# Substitutions in a minibinder against a phage baseplate plug protein

Target, a phage baseplate plug family protein from Enterobacterales: MTSSVSRLPLTTENQEFDSSISGVTYKFRLLWRGEFWTLDMMDSSGDAIINGIPLVTGVDLLGQYAHLSLGFSLYVINSTGDDDPTDTTLGVTSNLYIVTE

Starting binder, 94 residues: MSFEERLERRMKKAERFIEKAKDPEDYEIGLLLKLLYIISEEYRRGVPYDGEEIFGKNKDNPKVKKAAERLKKYLPYTPKKNAPKTEEDLLKLQ

Computed backbone of the complex, before any changes:
């Protein structure tokens, strides 16, 4: 049994993009909230699935959404330490990873 | 930086966000932020989270209580295996 790992190609700006995960297309939106980032996840039509997921190291960002049975996990990893992503580190030293099983 | 100092910084950040909250979504985001900070530090500390820490200074705020009711299925976080902390940890999943 192996997991598939991929990295979302983020930048340090508010951004919106599509990503396909296990054959399903999602729209993602990253918003800087002044001191932290949030992730919105939408279906291919742009309708919200989950809004306002904070980007935090050391947790499965979707752990509280197990009831949705999405089939993947999201992790933030900072290559320089344990700090959460900032408006200068997102997509640089702090990256968002998708892990499918 | 010590474990306690990191958690304190994180919780202060969430409290500042809640203090500036203008609508119910912001309260939900702030509470979820606190929850994720506590779970992240719980894995580092091995100490179970305390519901008081999620509410903190806002425990008597009706808007926070209302937001918590909408998040109630999320407050008892279902544990998963330890989250990967490094890219090396991710490689072990492949």
């Amino acid at each position: 049994m192996t997991s598939s790992v991929s990295r979302l190609p983020l930048t340090t700006e508010n951004q919106e993009f599509d990503s396909s995960i296990s054959g399903v297309t999602y729209k993602f939106r990253l918003l800087w909230r002044g001191e932290f980032w949030t992730l919105d996840m939408m279906d291919s039509s742009g309708d919200a699935i989950i809004n306002g997921i904070p980007l935090v190291t050391g947790v499965d960002l979707l752990g509280q959404y197990a009831h949705l049975s999405l089939g993947f996990s999201l992790y933030v990893i900072n290559s320089t330490g344990d700090d959460d992503p900032t408006d200068t580190t997102l997509g640089v030293t702090s990256n968002l990873y998708i892990v499918t099983e | 930086m010590s474990f306690e100092e990191r958690l304190e910084r994180r919780m202060k950040k969430a409290e500042r966000f809640i203090e500036k909250a203008k609508d119910p979504e912001d309260y939900e985001i702030g509470l979820l932020l606190k929850l994720l900070y506590i779970i992240s530090e719980e894995y580092r500390r091995g100490v179970p989270y305390d519901g008081e820490e999620i509410f903190g200074k806002n425990k008597d705020n009706p808007k926070v209580k209302k937001a918590a009711e909408r998040l109630k299925k999320y407050l008892p976080y279902t544990p998963k295996k330890n989250a990967p902390k490094t890219e090396e940890d991710l490689l072990k999943l492949q």

The site centres on a nonpolar stretch of the target formed by Phe36, Pro54, Val56 and Val59, which the binder covers mainly with helix 2. Binder helix 1 reaches the target's acidic Glu35 and Asp84. A long binder loop passes target Asp60 to Tyr65, and helix 4 lies against strands bearing target Val5, Ile77, Tyr97 and Val99.

All structures and outcomes here are computed predictions, untested by experiment. Each variant is built on and compared with the template, the best design up to that point.

## K13L and F17M

My read on K13L with F17M: probably a large loss in predicted affinity. In helix 1, Leu13 still meets target Glu35 and Phe36, and Met17 still meets Phe36, so the contacts leave the drop unexplained. Losing a positive charge beside Glu35, or an aromatic partner for Phe36, could contribute.

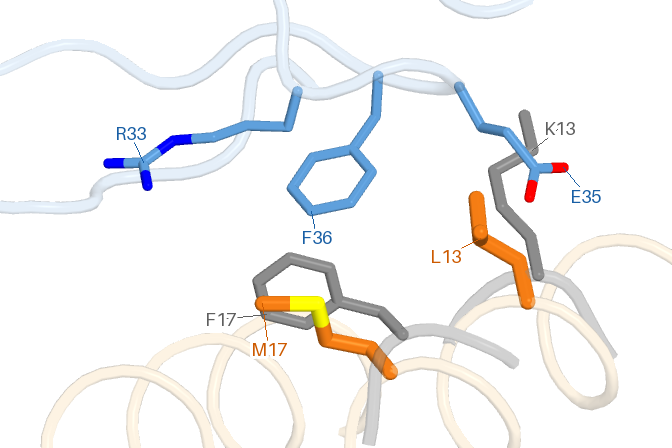
K13L and F17M beside target Arg33, Glu35 and Phe36, with old side chains gray, new ones orange and target residues blue. Here and below, any dashes link polar atoms that lie close in one sampled model; the text follows the consensus of the predictions, so the two can differ.

## L32N and R44K

The L32N, R44K variant is a keeper, predicted to bind better, and becomes the template. In helix 2, Leu32 rests against target Pro54 and Gln64; Asn32 keeps the first contact and hydrogen bonds to Gln64, plausibly a better match for that amide. Lys44 gives up the salt bridge from Arg44 to target Asp82. Asn32 looks the likelier source of the gain, though neither substitution is tested alone.

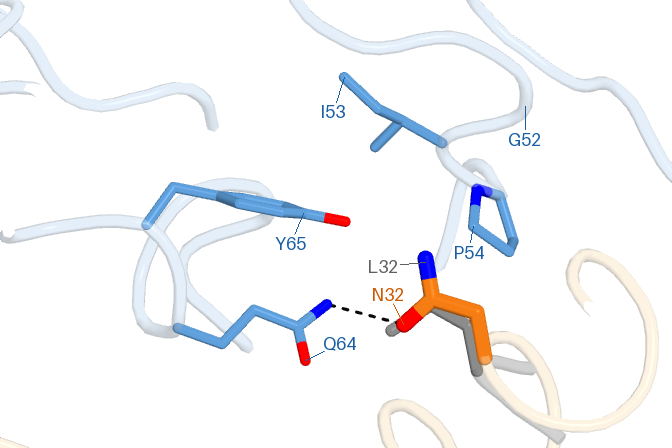
L32N near target Pro54, Gln64 and Tyr65.

## L35Q and Y43N

Within helix 2, L35Q and Y43N together decrease the modelled affinity. Leu35 only grazes target Gln64 and Tyr43 has no settled partner, whereas Gln35 hydrogen bonds to Gln64 and Asn43 to the backbone of target Gly58. New hydrogen bonds need not help, perhaps because polar groups must shed water to form them.

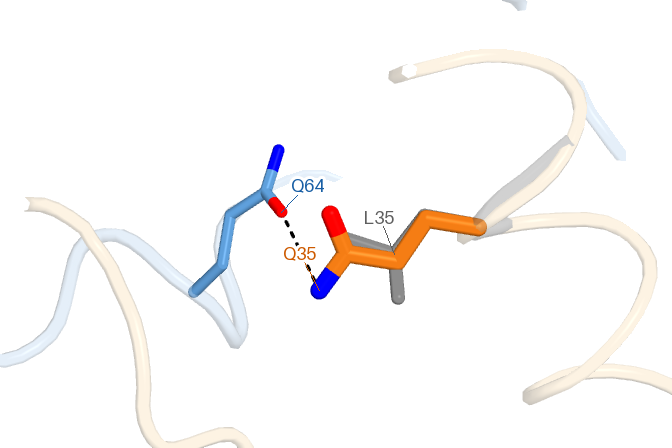
L35Q beside target Gln64.

## R10K, K13W, I39L and A83L

By the model's reckoning, the R10K, K13W, I39L, A83L variant is a much weaker binder than the template. Lys10 keeps the salt bridge to target Asp84 but lacks arginine's hydrogen bond to Thr57. In the loop, Ala83 fits against target Gly58, Val59 and Tyr75, while Leu83 reaches only Tyr75, suggesting limited room. Trp13 adds a hydrogen bond to target Glu35, and Leu39 stays on target Val59. Any of the four may share the cost.

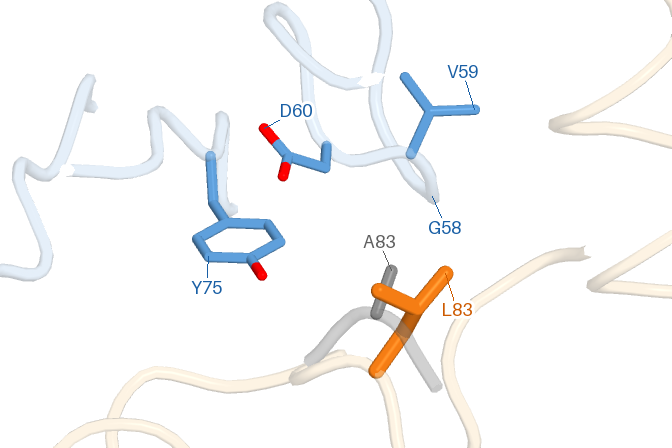
A83L with target Gly58, Val59, Asp60 and Tyr75.

## L35Q, E42L, P48I and L75P

For L35Q, E42L, P48I and L75P together, the direction of predicted binding is upward, and all four enter the template. Gln35 skims target Gln64 as leucine does, and Pro75 in the loop now brushes it too. Positions 42 and 48 hold no lasting target contact before or after.

Elsewhere, binder Thr78 gains a backbone hydrogen bond with target Gly63, and binder Phe17 reaches target Arg33. The benefit may be indirect, with proline restricting the loop's shape. L35Q has now appeared in both a loss and a gain, so its own effect is unclear.

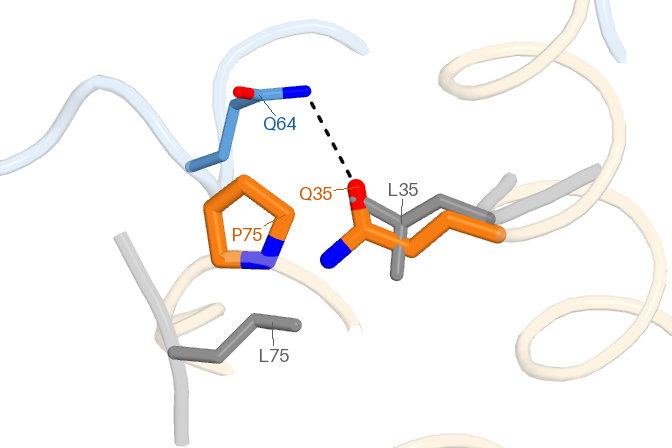
L35Q and L75P near target Gln64.

## Y27K and V64I

My read on Y27K with V64I: probably a gain in predicted affinity, and both are carried forward. Neither binder position, in helices 2 and 3 respectively, engages the target before or after. Yet binder Glu25 gains a hydrogen bond to target Asn51, Tyr43 settles on target Gly58, and the Lys80 backbone bonds to target Asp60. A shift in the binder's own packing is one possible cause.

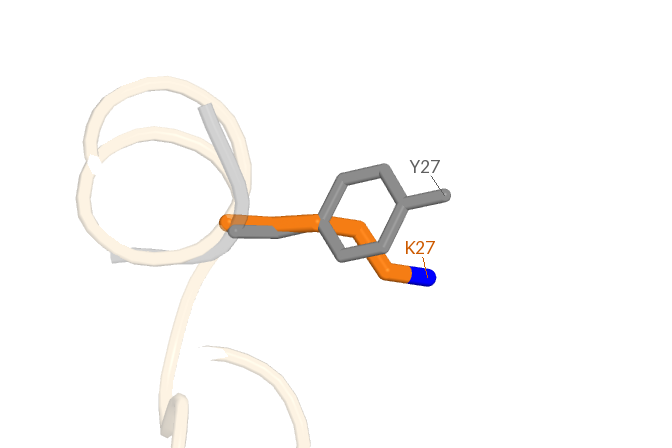
Y27K, with no target residue near enough to draw.

## I29Y and L33M

The I29Y, L33M variant is one to drop, predicted to bind far worse. In helix 2, Ile29 covers target Phe36 and Gly52; Tyr29 leaves Phe36 and lies on Asn51 and Gly52. Met33 retains leucine's contacts with target Phe36 and Pro54. Binder Glu25 and Asp26 lose their links to target Asn51 and Arg33, so the larger ring may be displacing this end of the helix.

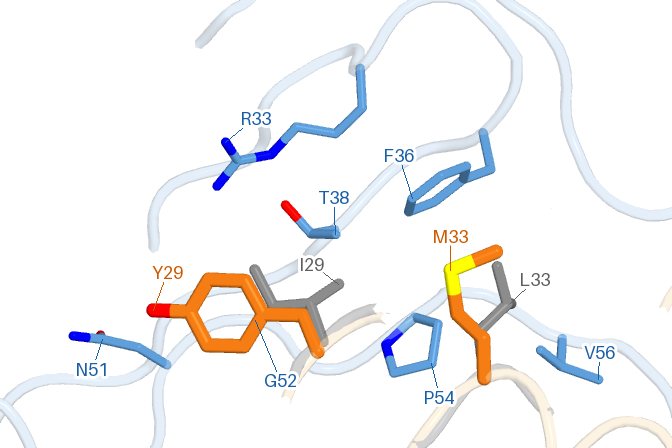
I29Y and L33M with target Phe36, Asn51, Gly52 and Pro54.

## T78V and Q94Y

The T78V and Q94Y substitutions decrease the binder's computed affinity. Val78 preserves the loop's backbone bond to target Gly63 and adds contact with Ala66. At the C terminus, Tyr94 extends from target Val5 onto Ser3 and Ser4. However, binder Leu93 loses its backbone hydrogen bond with target Ser3, which may outweigh the added surface.

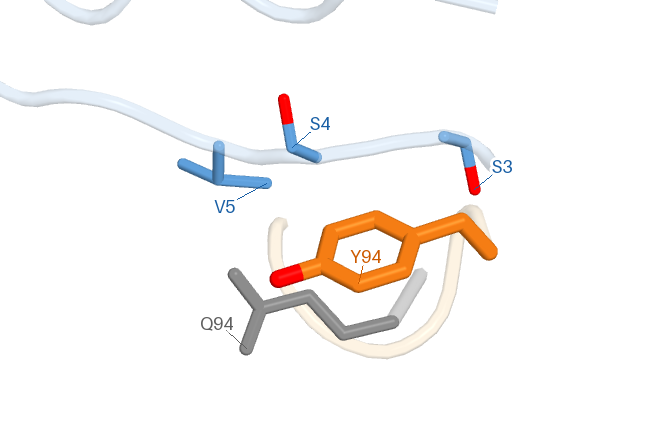
Q94Y alongside target Ser3, Ser4 and Val5.

## N82D and L93S

The model rates the N82D, L93S variant a weaker binder than the template. Leu93 in helix 4 lies against target Val99 and pairs with the Ser3 backbone; Ser93 does neither. Asp82 also loses asparagine's faint contact with target Tyr75. The leucine side chain may be what positions the backbone for its hydrogen bond.

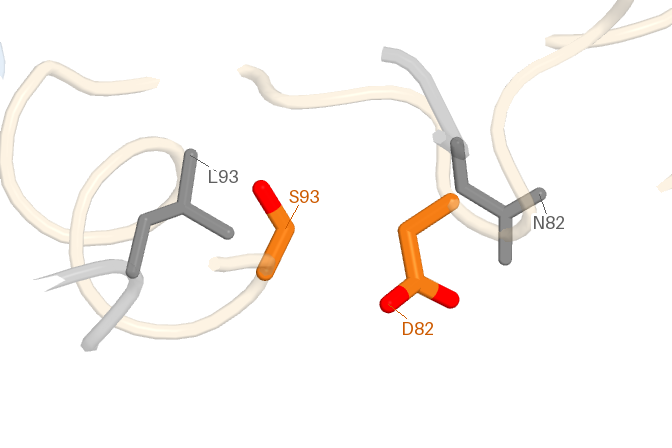
L93S and N82D, with the old binder overlaid on the new pose and no target residue close enough to draw.

## N32I and P75L

With N32I and P75L, predicted binding moves downward. Ile32 touches target Pro54 and Gln64 but cannot make asparagine's side-chain hydrogen bond. Restoring Leu75 removes a light contact with Gln64, and binder Lys80 loses its backbone bond to target Asp60. This fits a preference for an amide at 32, a proline at 75, or both.

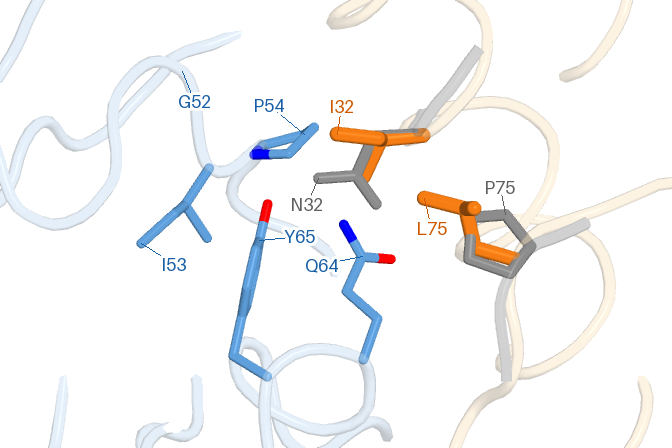
N32I and P75L near target Pro54, Gln64 and Tyr65.

## F17H and Y37F

My read on F17H with Y37F: probably a large loss in predicted affinity. In the template, Phe17 sits against target Arg33 and Phe36, and Tyr37 against target Val56. The variant cannot be placed reliably on the target, so there are no new contacts to interpret. Histidine's greater polarity or the missing tyrosine hydroxyl could be responsible.

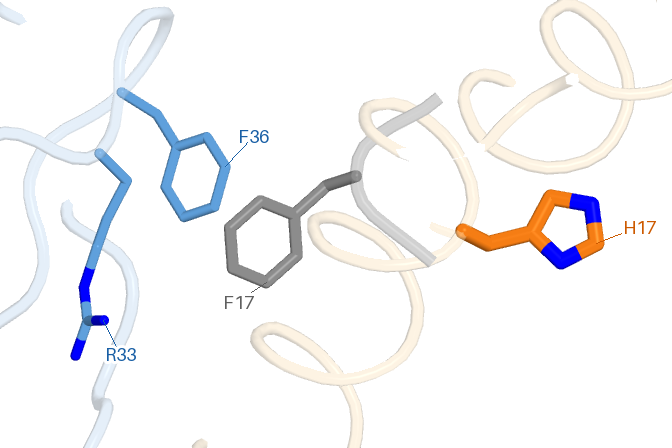
F17H near target Arg33 and Phe36, with the variant overlaid on the template's pose.

## I39F and L90E

The I39F, L90E variant is dropped, as it is expected to bind far worse. Leu90 in helix 4 nestles among target Val5, Ile77 and Tyr97, while Glu90 only grazes Ile77. A carboxylate is costly to bury and probably suits this nonpolar patch poorly. Phe39 also retains little of isoleucine's contact with target Val59, so both substitutions may matter.

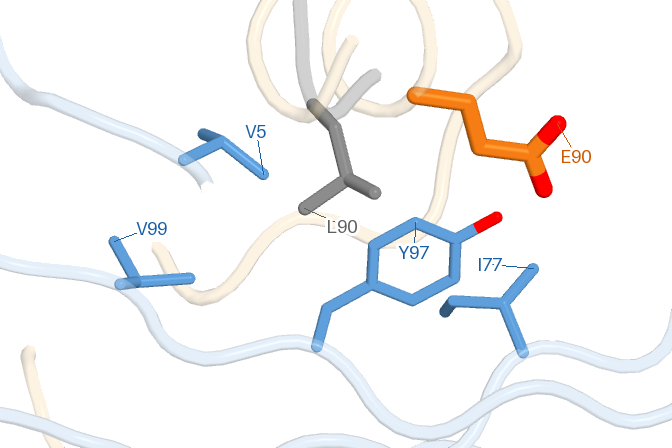
L90E with target Val5, Ile77, Tyr97 and Val99.

## I29V and K80R

Together, I29V and K80R lower the modelled affinity. Val29 keeps target Phe36 and Gly52 as partners with one less carbon. Arg80 trades lysine's contacts with target Gly71 and Phe72 for Ser73, Tyr75 and a salt bridge to Glu101. Binder Lys81 loses its own bridge to Glu101, and Ala83 leaves target Gly58 and Val59, so the new bridge appears to come at its neighbours' expense.

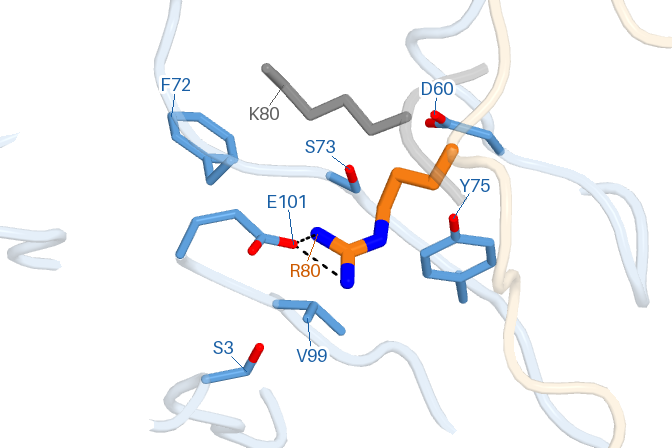
K80R among target Asp60, Phe72, Ser73, Tyr75 and Glu101.

## Q35S and L36I

By the model's reckoning, the Q35S, L36I variant binds much more weakly than the template. Leu36, midway along helix 2, spans target Pro54, Val56 and Val59; Ile36 misses Val59. Ser35 loses the marginal contact with target Gln64, and binder Asn32 comes off Pro54. Isoleucine branches nearer the backbone than leucine, so shape may matter here as well as hydrophobicity.

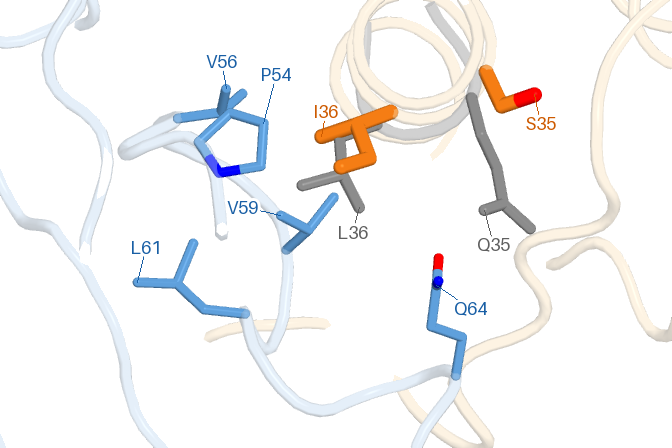
L36I and Q35S with target Pro54, Val56, Val59 and Gln64.

## N32G, L33F, Y77L and E87K

For N32G, L33F, Y77L and E87K, the direction of predicted binding is sharply downward. Three hydrogen bonds to the target disappear: Asn32 to Gln64, Tyr77 to the Asp60 backbone, and Glu87 to Tyr97. Phe33 adds contacts with target Thr38 and Val56, but binder Ile29 loses target Phe36, possibly through crowding. Glycine may also destabilize helix 2, and these effects cannot be separated.

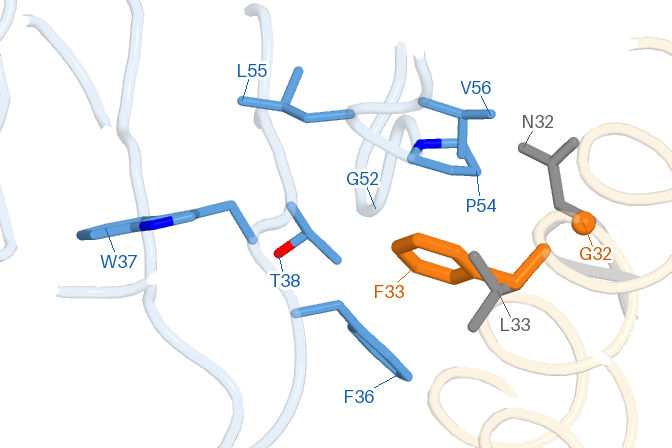
L33F and N32G near target Phe36, Thr38, Pro54 and Val56.

## E25R and Q94G

My read on E25R with Q94G: probably a loss in predicted affinity. Arg25, early in helix 2, does not replace glutamate's hydrogen bond to target Asn51. Gly94 has no side chain to lay on target Val5 and merely brushes Ser3. Both edges of the interface seem to loosen.

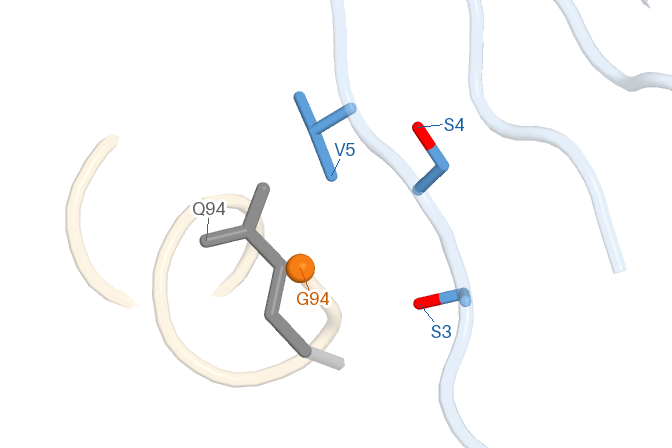
Q94G beside target Ser3, Ser4 and Val5.

## The resulting design

The best design carries L32N, R44K, L35Q, E42L, P48I, L75P, Y27K and V64I. It is predicted to bind far better than the start, with a confidently modelled interface.

Its sequence: MSFEERLERRMKKAERFIEKAKDPEDKEIGLNLKQLYIISELYKRGVIYDGEEIFGKNKDNPKIKKAAERLKKYPPYTPKKNAPKTEEDLLKLQ

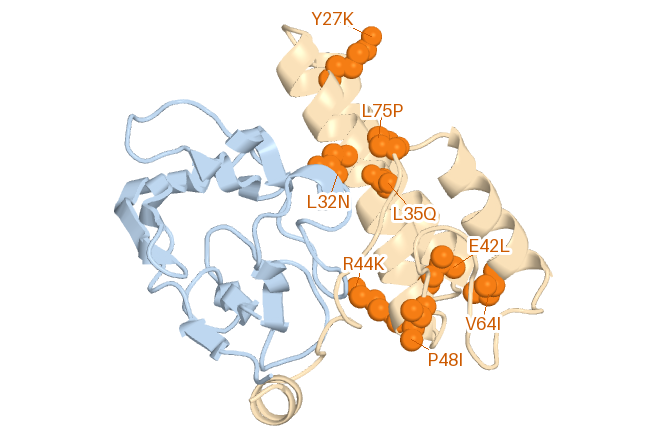
The final complex, with the target pale blue, the binder pale orange and side chains that differ from the start as orange spheres.

## What this target wants from a binder

The predictions favor closely fitted nonpolar side chains at the centre: binder Ile29, Leu33, Leu36 and Ile39 across target Phe36, Pro54, Val56 and Val59, flanked by aromatic Phe17 and Tyr37. On the target's strands they favor binder Leu90 and Leu93, with a small Ala83 in the approaching loop. Because substitutions always come in groups, each positional preference is an inference.

Around these patches, the favored binder offers hydrogen bonds from Asn32 to target Gln64, Glu25 to Asn51, Tyr77 to the Asp60 backbone and Glu87 to Tyr97. Basic residues on helix 1 face target Glu35, Asp82 and Asp84. The binder backbone at 78, 80 and 93 bonds to target Gly63, Asp60 and Ser3. Positions away from the interface also deserve attention, since changing them can improve predicted binding.

The predictions disfavor polar or charged residues on the nonpolar patches, extra bulk at binder 29, 33, 39 or 83, altered branching at 36, and new contacts that displace existing ones.